# Reading an antibody interface with a ferredoxin

Target, a ferredoxin from Thermoactinomycetaceae: MSKVQVMCDGTLFQYEATEGSNFLLEAISESIPIPFKCTKGNCAKCYVKITSGGDHLSEPTEREYHHIGEEGLAEGNRLACQCFVYGDVEAVIEPR

Starting antibody Fv: VH: QVQLVQSGAEVKKPGSSVKVSCKASGYGATKHAIHWVRQAPGQGLEWMGWIIIKVGATQYNEKFKGRVTITADKSTSTAYMELSSLRSEDTAVYYCAREEGPYLYWGQGTTVTVSS VL: DIQMTQSPSSLSASVGDRVTITCKASQNIGDQLAWYQQKPGKAPKSLISSRNRLASGVPSRFSGSGSGTDFTLTISSLQPEDFATYFCQQFDVFSYTFGQGTKVEIK

Here is the predicted structure of the unmutated complex.
Amino acid sequence: MSKVQVMCDGTLFQYEATEGSNFLLEAISESIPIPFKCTKGNCAKCYVKITSGGDHLSEPTEREYHHIGEEGLAEGNRLACQCFVYGDVEAVIEPR
Amino acid sequence: QVQLVQSGAEVKKPGSSVKVSCKASGYGATKHAIHWVRQAPGQGLEWMGWIIIKVGATQYNEKFKGRVTITADKSTSTAYMELSSLRSEDTAVYYCAREEGPYLYWGQGTTVTVSS
Amino acid sequence: DIQMTQSPSSLSASVGDRVTITCKASQNIGDQLAWYQQKPGKAPKSLISSRNRLASGVPSRFSGSGSGTDFTLTISSLQPEDFATYFCQQFDVFSYTFGQGTKVEIK
């Protein structure tokens, strides 16, 4: 189990995720109001900013490079639907 | 640790519907995604969609375009897949599979035969 | 949708042989690939996910490698219980897709 901490719209969510689970699906199951429209990475609605533990996530995908860019990824921006969690992580979701 | 038990085999006529059940038990059974995947005789695997029983969230493979409905009963920890307007090419074994991390744990399968 | 193509479609091998199965994705999927084993009349069983992470209870003779579009499942020393059909699956994008399968038979 990995410890996940998500700040969304001033509310802190803390939960344990099974290692290798999909970030978006886990957030949905925890009733976190994360924006999403699809889970294919095409719509870029599921933006998150990783503040700690970015190296505990799956590698950035081609769609993440397309929507976020190399510099945005280096700053910790990711698409939740493209992230799989393998260790402790902290993130911020800004409402859109 | 988590067990998935599916409903029994079905024989259906073209144009009808089938509803397959998948009862999940064990710790976290309603929290993780349950996928529906089918396998036609001698063929590979085809993903149909997923549901998270706890919250009712779903997503579907567009190939089925309104023919598939995935639902759940949280009180019984059971997911359902209903496929309508059946055709002979829908003859397959239908599996539910629970996500646990990056792995899937599969039910025993439900054989659905569509013939006239 | 992402197309997954396996090679070969079938192979014959002897106990003790090194077996290699390949899987090619129609676009870059990073490391978002899983391998399953399926025996006749049984449900698939997870072997490997995230390209190279062995599932619990899977023998170390199984290994996965590759990235991007080209992936390989290797069985370093084939055992009698390894006769099965092997599938790859991408989980980079919903709708998830599977390879067509590789049947491994004993010679």
């Amino acid at each position: 189990m990995s410890k996940v901490q998500v700040m969304c719209d001033g509310t802190l969510f803390q939960y344990e995720a099974t290692e290798g689970s999909n970030f978006l699906l886990e957030a949905i199951s925890e009733s976190i109001p994360i924006p999403f429209k699809c889970t294919k990475g095409n719509c870029a609605k599921c933006y998150v900013k990783i503040t700690s533990g970015g190296d505990h996530l799956s590698e950035p995908t081609e769609r993440e490079y397309h929507h976020i860019g190399e510099e945005g990824l280096a700053e910790g921006n990711r698409l939740a639907c493209q992230c799989f969690v393998y260790g402790d992580v902290e993130a911020v979701i800004e409402p859109r | 640790q988590v067990q998935l038990v599916q409903s029994g085999a079905e024989v259906k006529k073209p144009g009808s519907s089938v509803k397959v059940s998948c009862k999940a038990s064990g710790y976290g059974a309603t929290k993780h995604a349950i996928h529906w995947v089918r396998q036609a005789p001698g063929q590979g695997l085809e993903w149909m969609g997923w549901i998270i029983i706890k919250v009712g969230a779903t997503q579907y493979n567009e190939k089925f375009k309104g023919r598939v409905t995935i639902t759940a009963d949280k009180s019984t920890s059971t997911a359902y897949m209903e496929l309508s307007s059946l055709r002979s090419e829908d003859t397959a074994v239908y599996y539910c599979a629970r996500e646990e991390g990056p792995y899937l744990y599969w039910g025993q399968g439900t054989t659905v035969t569509v013939s006239s | 949708d992402i197309q997954m193509t396996q090679s070969p479609s079938s192979l014959s091998a002897s106990v003790g042989d090194r077996v290699t199965i390949t899987c090619k994705a129609s676009q870059n999927i990073g490391d978002q690939l899983a391998w399953y084993q399926q025996k006749p009349g049984k449900a698939p069983k997870s072997l490997i996910s995230s390209r190279n992470r062995l599932a619990s209870g899977v023998p170390s003779r199984f290994s996965g490698s590759g990235s991007g579009t080209d992936f390989t499942l290797t069985i370093s020393s084939l055992q009698p219980e390894d006769f099965a059909t092997y599938f790859c699956q991408q989980f980079d994008v919903f709708s998830y897709t599977f390879g067509q399968g590789t049947k491994v038979e004993i010679k």

The site includes a target helix bearing L25, I28, S29 and E30, loops around G20 and T39, a helical stretch with E62 and R63, and the aromatic residues F84 and Y86. Antibody residues are marked VH or VL, unmarked residues belong to the target, and numbering is sequential along each chain.

All structures here are computer models, and the binding effects are predicted from them, not measured. Each trial alters the baseline, meaning the best design so far.

## The VL edge near E62 and R63

VL Q27 only grazes R63. What follows from Q to T at position 27?

Predicted affinity is about the same, and the starting design remains the baseline. The threonine hydrogen-bonds to E62, but such a bond may do little more than replace one with water.

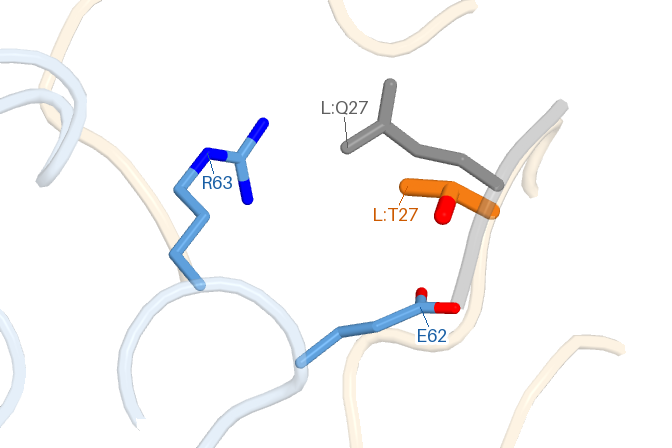
VL Q to T at position 27, with the old side chain in gray, the new one in orange, and target E62 and R63 in blue. Here and below, any dashes link polar atoms that lie close in one sampled model; the discussion ignores those that don't recur across predictions.

VL D92 forms a salt bridge with R63 and hydrogen-bonds to Q82 through its own backbone. How does D to Y at position 92 fare?

It is predicted to be tolerated, but is not kept. The tyrosine trades those bonds for contact with T61, while VH E100 meets T18 and VH V55 leaves S29. Gains and losses may roughly cancel.

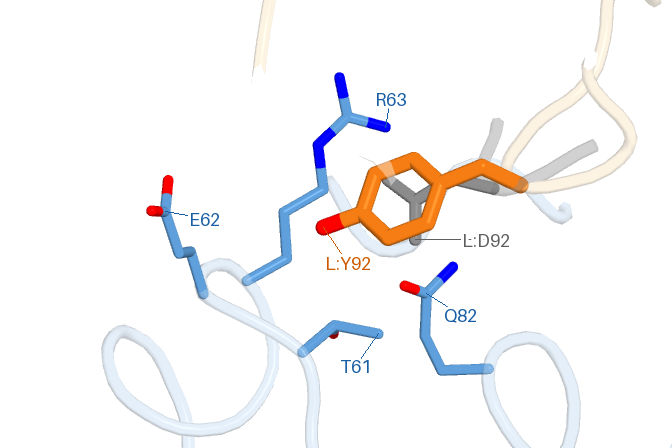
VL D to Y at position 92, with T61, E62, R63 and Q82.

## CDR-L3 and CDR-H3

VL F94 rests against L25 and T39. What does F to I at position 94 do?

The substitution is computed to be neutral, so the baseline stands. Isoleucine keeps both partners and adds N22, and VL S95 reaches K40. In this arrangement, a branched hydrophobic group seems able to replace the ring.

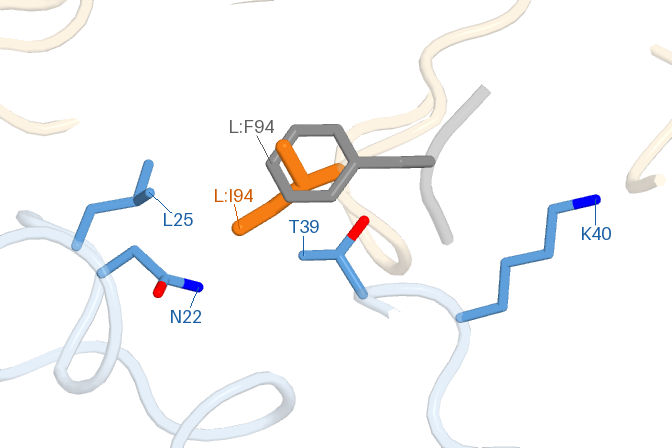
VL F to I at position 94, with N22, L25, T39 and K40.

VH G101 skims the target loop from T18 to S21. What happens with G to Y at position 101?

Predicted affinity is far lower, and glycine stays. The variant cannot be placed reliably on the target, possibly because there is no room for a ring so near the loop.

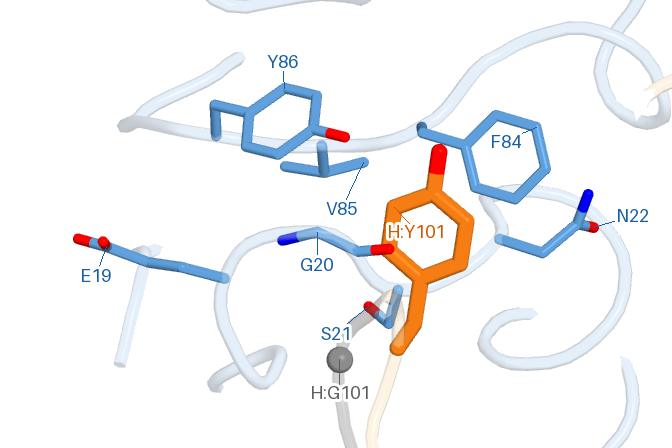
VH G to Y at position 101, overlaid on the earlier design's pose, with E19 to N22 and F84 to Y86.

## CDR-L1, CDR-H1 and the aromatic patch

VL D31 has no consistent contact with the target. What comes of D to N at position 31?

The variant outperforms the baseline in silico by a wide margin and replaces it. The asparagine has no steady partner either. Elsewhere, VH K31 exchanges its E30 salt bridge for a hydrogen bond from its backbone to S29, VH V55 leaves S29, and VL V93 leaves K40. These shifts do not explain the gain, though removing a negative charge may ease repulsion from this acidic target.

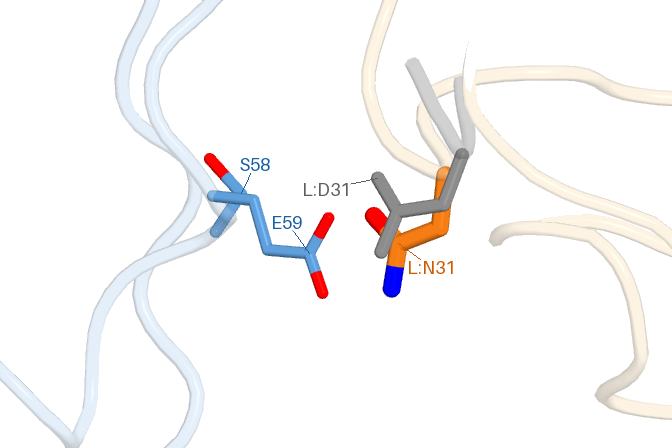
VL D to N at position 31, with S58 and E59.

VL F91 lies against F84. How does the design respond to F to Y at position 91?

The substitution is computed to be strongly unfavorable and is dropped. Tyrosine still meets F84, while VH K31 regains its salt bridge with E30 and VL V93 returns to K40. The added hydroxyl may be crowded, or buried without a partner.

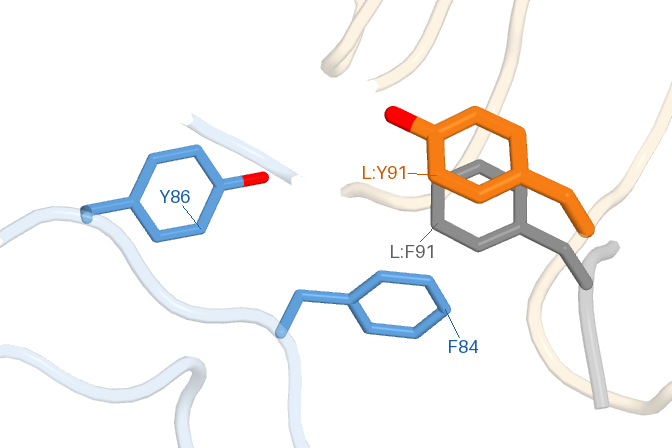
VL F to Y at position 91, with F84 and Y86.

The backbone of VH K31 hydrogen-bonds to S29. What is the effect of K to G at position 31?

It is predicted to be severely damaging, so lysine remains. No dependable model of the complex emerges. Glycine may loosen the loop, and it removes a positive charge near E30.

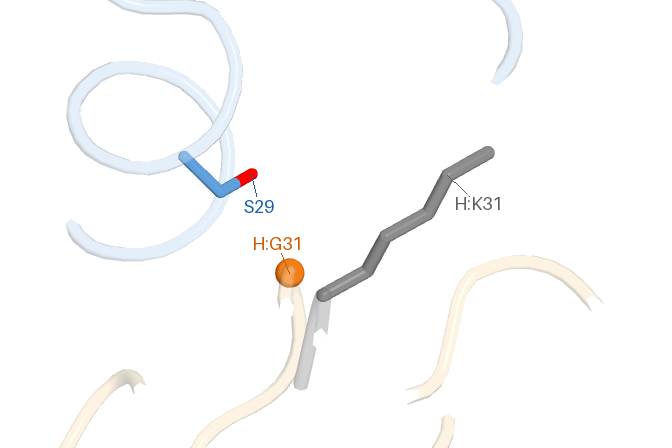
VH K to G at position 31, with S29.

VL S50 touches Y86 and hydrogen-bonds to it. Where does S to D at position 50 lead?

Predicted affinity is much lower, and serine is retained. Aspartate makes the same contacts, so they offer no explanation. The cost may lie in stripping water from a carboxylate or bringing it near an acidic surface.

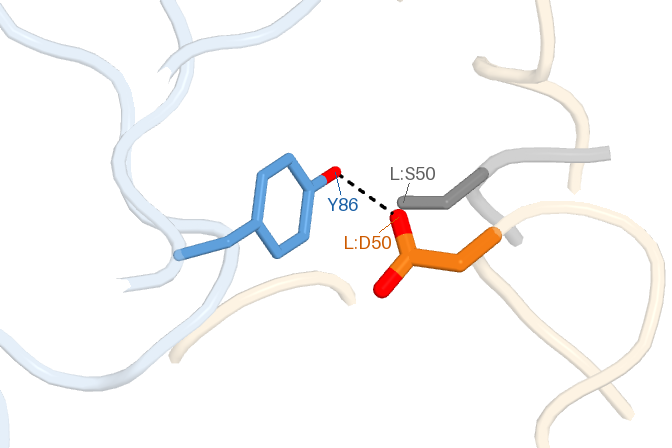
VL S to D at position 50, with Y86.

VL F91 still sits against F84. What about F to L at position 91?

This is predicted to be advantageous, and leucine joins VL N31 in the baseline. It keeps the F84 contact, and the backbone of VH T58 gains a hydrogen bond to K37. A smaller nonpolar side chain may let the antibody settle more comfortably.

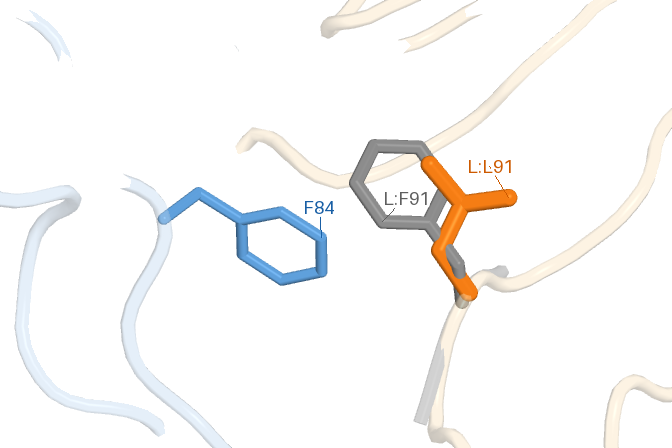
VL F to L at position 91, with F84.

## VH along T18 to L25

VH A33 makes only light contact with L25. What does A to L at position 33 bring?

The variant underperforms badly in silico and is set aside. Leucine lies more fully against L25 and VH K31 gains a salt bridge with E26, but the backbone bonds from VH K31 to S29 and VH T58 to K37 disappear. The extra bulk may push neighboring loops out of position.

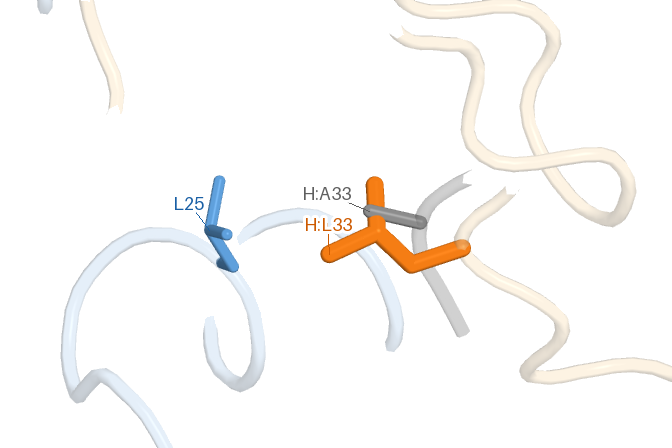
VH A to L at position 33, with L25.

VH E100 lacks a regular partner on the target. How does E to D at position 100 turn out?

Predicted affinity hardly moves, and glutamate stays. Aspartate just brushes T18, and preserving the charge at a loosely engaged position probably changes little.

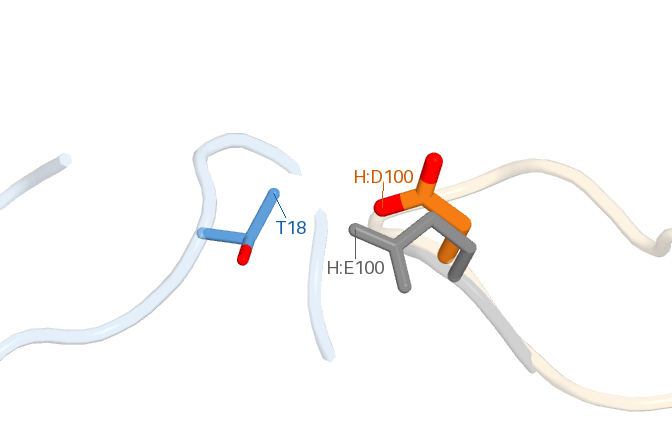
VH E to D at position 100, with T18.

VH G101 still skirts T18 to S21. With VL N31 and VL L91 present, what does G to Y at position 101 do?

It is again computed to be highly unfavorable and is discarded. As before, no trustworthy binding arrangement is found, suggesting that the VL substitutions have opened no room here.

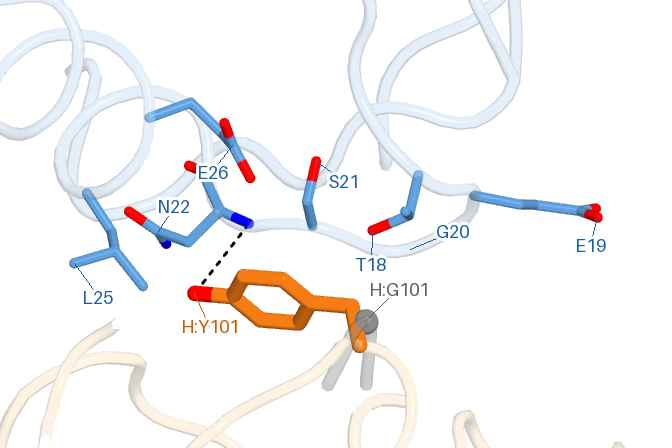
VH G to Y at position 101, with T18 to N22, L25 and E26.

## Around F84, I28 and G20

VL Q32 contacts F84 and hydrogen-bonds to Y86. What results from Q to N at position 32?

The variant performs about level with the baseline in silico and is not adopted. Asparagine keeps F84 but bonds to the backbone of Q82 instead, and VH T58 loses its bond to K37. The new polar partner may largely compensate.

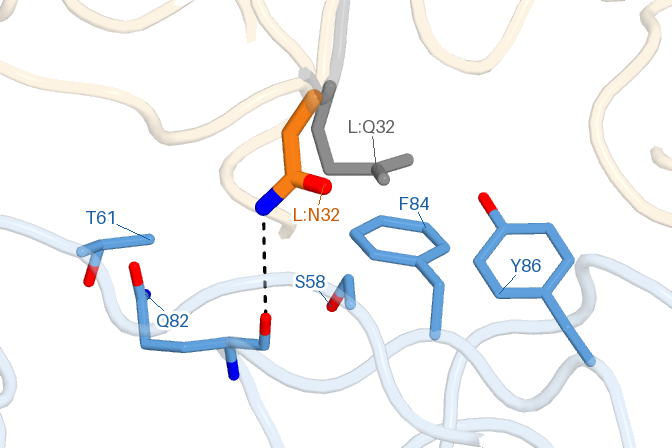
VL Q to N at position 32, with S58, T61, Q82, F84 and Y86.

VH A57 is just within reach of I28 and F36. How does A to V at position 57 compare?

It is predicted to be tolerated without clear benefit, so alanine remains. Valine contacts both residues more fully, but loss of the VH T58 bond to K37 may offset that.

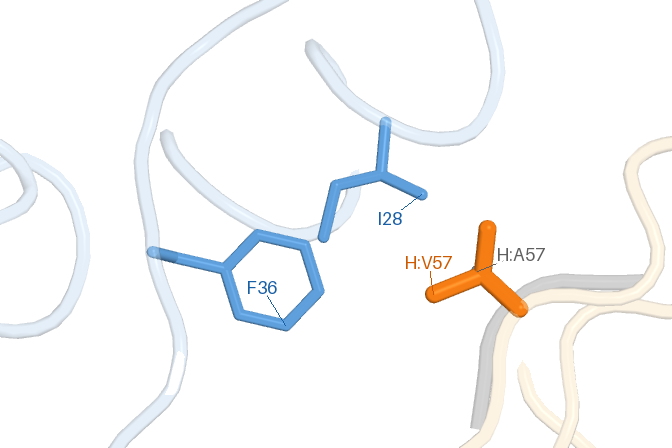
VH A to V at position 57, with I28 and F36.

VH P102 leans on G20. What follows from P to M at position 102?

Predicted affinity is essentially unchanged, as is the baseline. Methionine touches E19, G20 and Y86, and its backbone hydrogen-bonds to that of E19. These additions may only repay the loss of proline's rigidity.

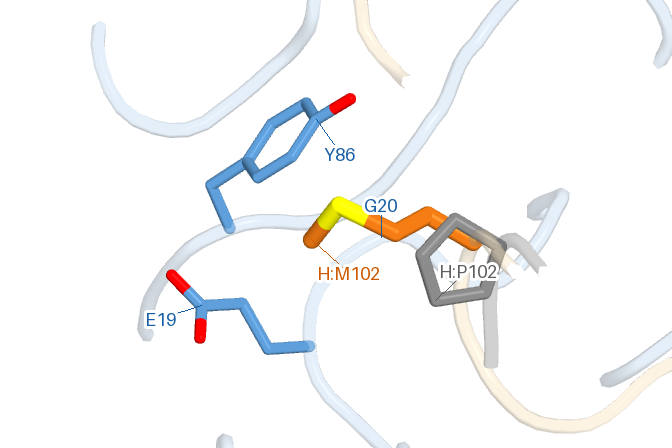
VH P to M at position 102, with E19, G20 and Y86.

Next door, VH G101 lightly meets T18 to S21. What happens with G to N at position 101?

The substitution is predicted to be very damaging and is rejected. The variant's placement on the target is uncertain. Since asparagine fares like tyrosine, the position may need glycine's tiny size or its unusual backbone angles.

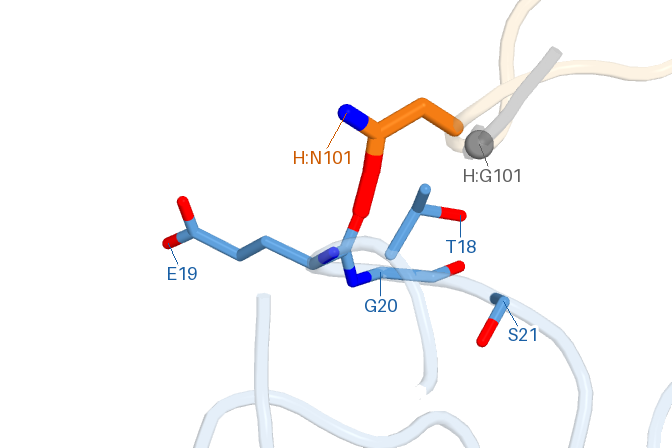
VH G to N at position 101, with T18, E19, G20 and S21.

## The L24 to E30 helix and its neighbors

In the current baseline, VL F94 sits among L24, F36, C38, G41 and C81. What does F to I at position 94 do in this setting?

Predicted affinity is far lower, so phenylalanine stays. Isoleucine contacts N22, L25 and T39, as it did earlier. VH Q59 engages T39 and VL D1 forms a salt bridge with K40, but backbone bonds from VH K31 to S29, VH T58 to K37 and VL N28 to E62 are lost. The ring appears to have found a niche that isoleucine cannot fill, which would explain why a once neutral substitution is now costly.

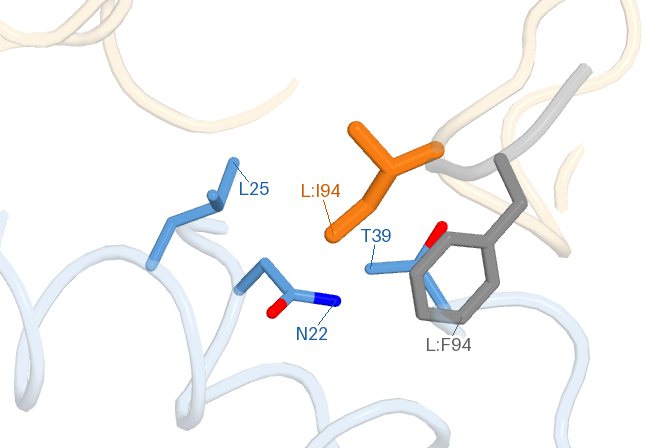
VL F to I at position 94, with the old binder overlaid on the new pose, beside N22, L25 and T39.

VH V55 rests on I28. What comes of V to W at position 55?

The variant greatly underperforms in silico, and valine is kept. No convincing complex is modelled, perhaps because the indole is too large to fit against the helix.

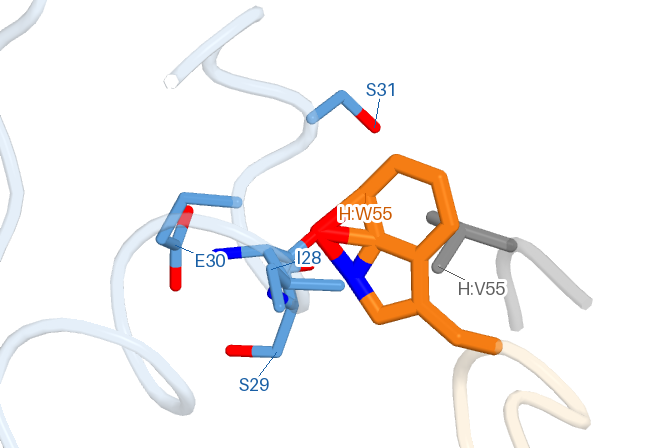
VH V to W at position 55, with I28, S29, E30 and S31.

## The whole interface

The best design carries D to N at VL position 31 and F to L at VL position 91, and its predicted affinity is far higher than the starting design's.

Its sequence: VH: QVQLVQSGAEVKKPGSSVKVSCKASGYGATKHAIHWVRQAPGQGLEWMGWIIIKVGATQYNEKFKGRVTITADKSTSTAYMELSSLRSEDTAVYYCAREEGPYLYWGQGTTVTVSS VL: DIQMTQSPSSLSASVGDRVTITCKASQNIGNQLAWYQQKPGKAPKSLISSRNRLASGVPSRFSGSGSGTDFTLTISSLQPEDFATYFCQQLDVFSYTFGQGTKVEIK

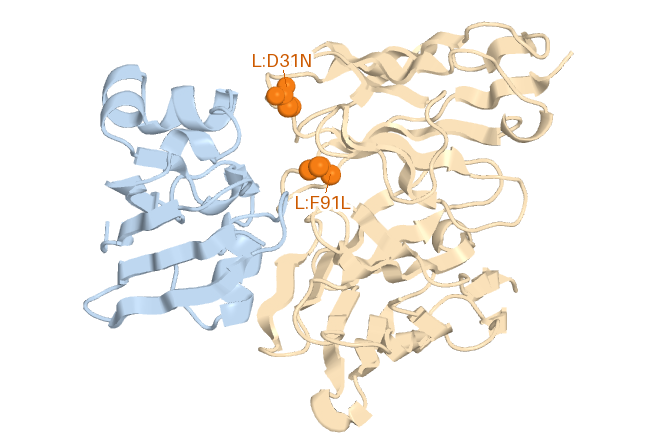
The final complex, with the target in pale blue, the antibody in pale orange, and side chains that differ from the start as orange spheres.

The predictions favor a binder with well-fitted nonpolar contacts. VH W50, VH I52 and VH V55 cover the helix around L25 and I28. VL position 91 does best against F84 with leucine, ahead of phenylalanine and well ahead of tyrosine. VL position 94 favors phenylalanine over isoleucine once it sits beside L24 and F36.

Polar contacts complete the modelled interface. VH K31 and VH K54 bond to S29, and the final model also pairs VH K31 with E30. VL Q32 and VL S50 bond to Y86, VL R53 to E19, VL N28 to E62, and VL D92 to R63, although tyrosine is tolerated at VL position 92 in the starting design.

The models prefer neutral polar side chains to aspartate at VL positions 31 and 50, lysine to glycine at VH position 31, and glycine at VH position 101. They disfavor added bulk at VH positions 33 and 55, and extra contacts alone are no sure sign of higher predicted affinity.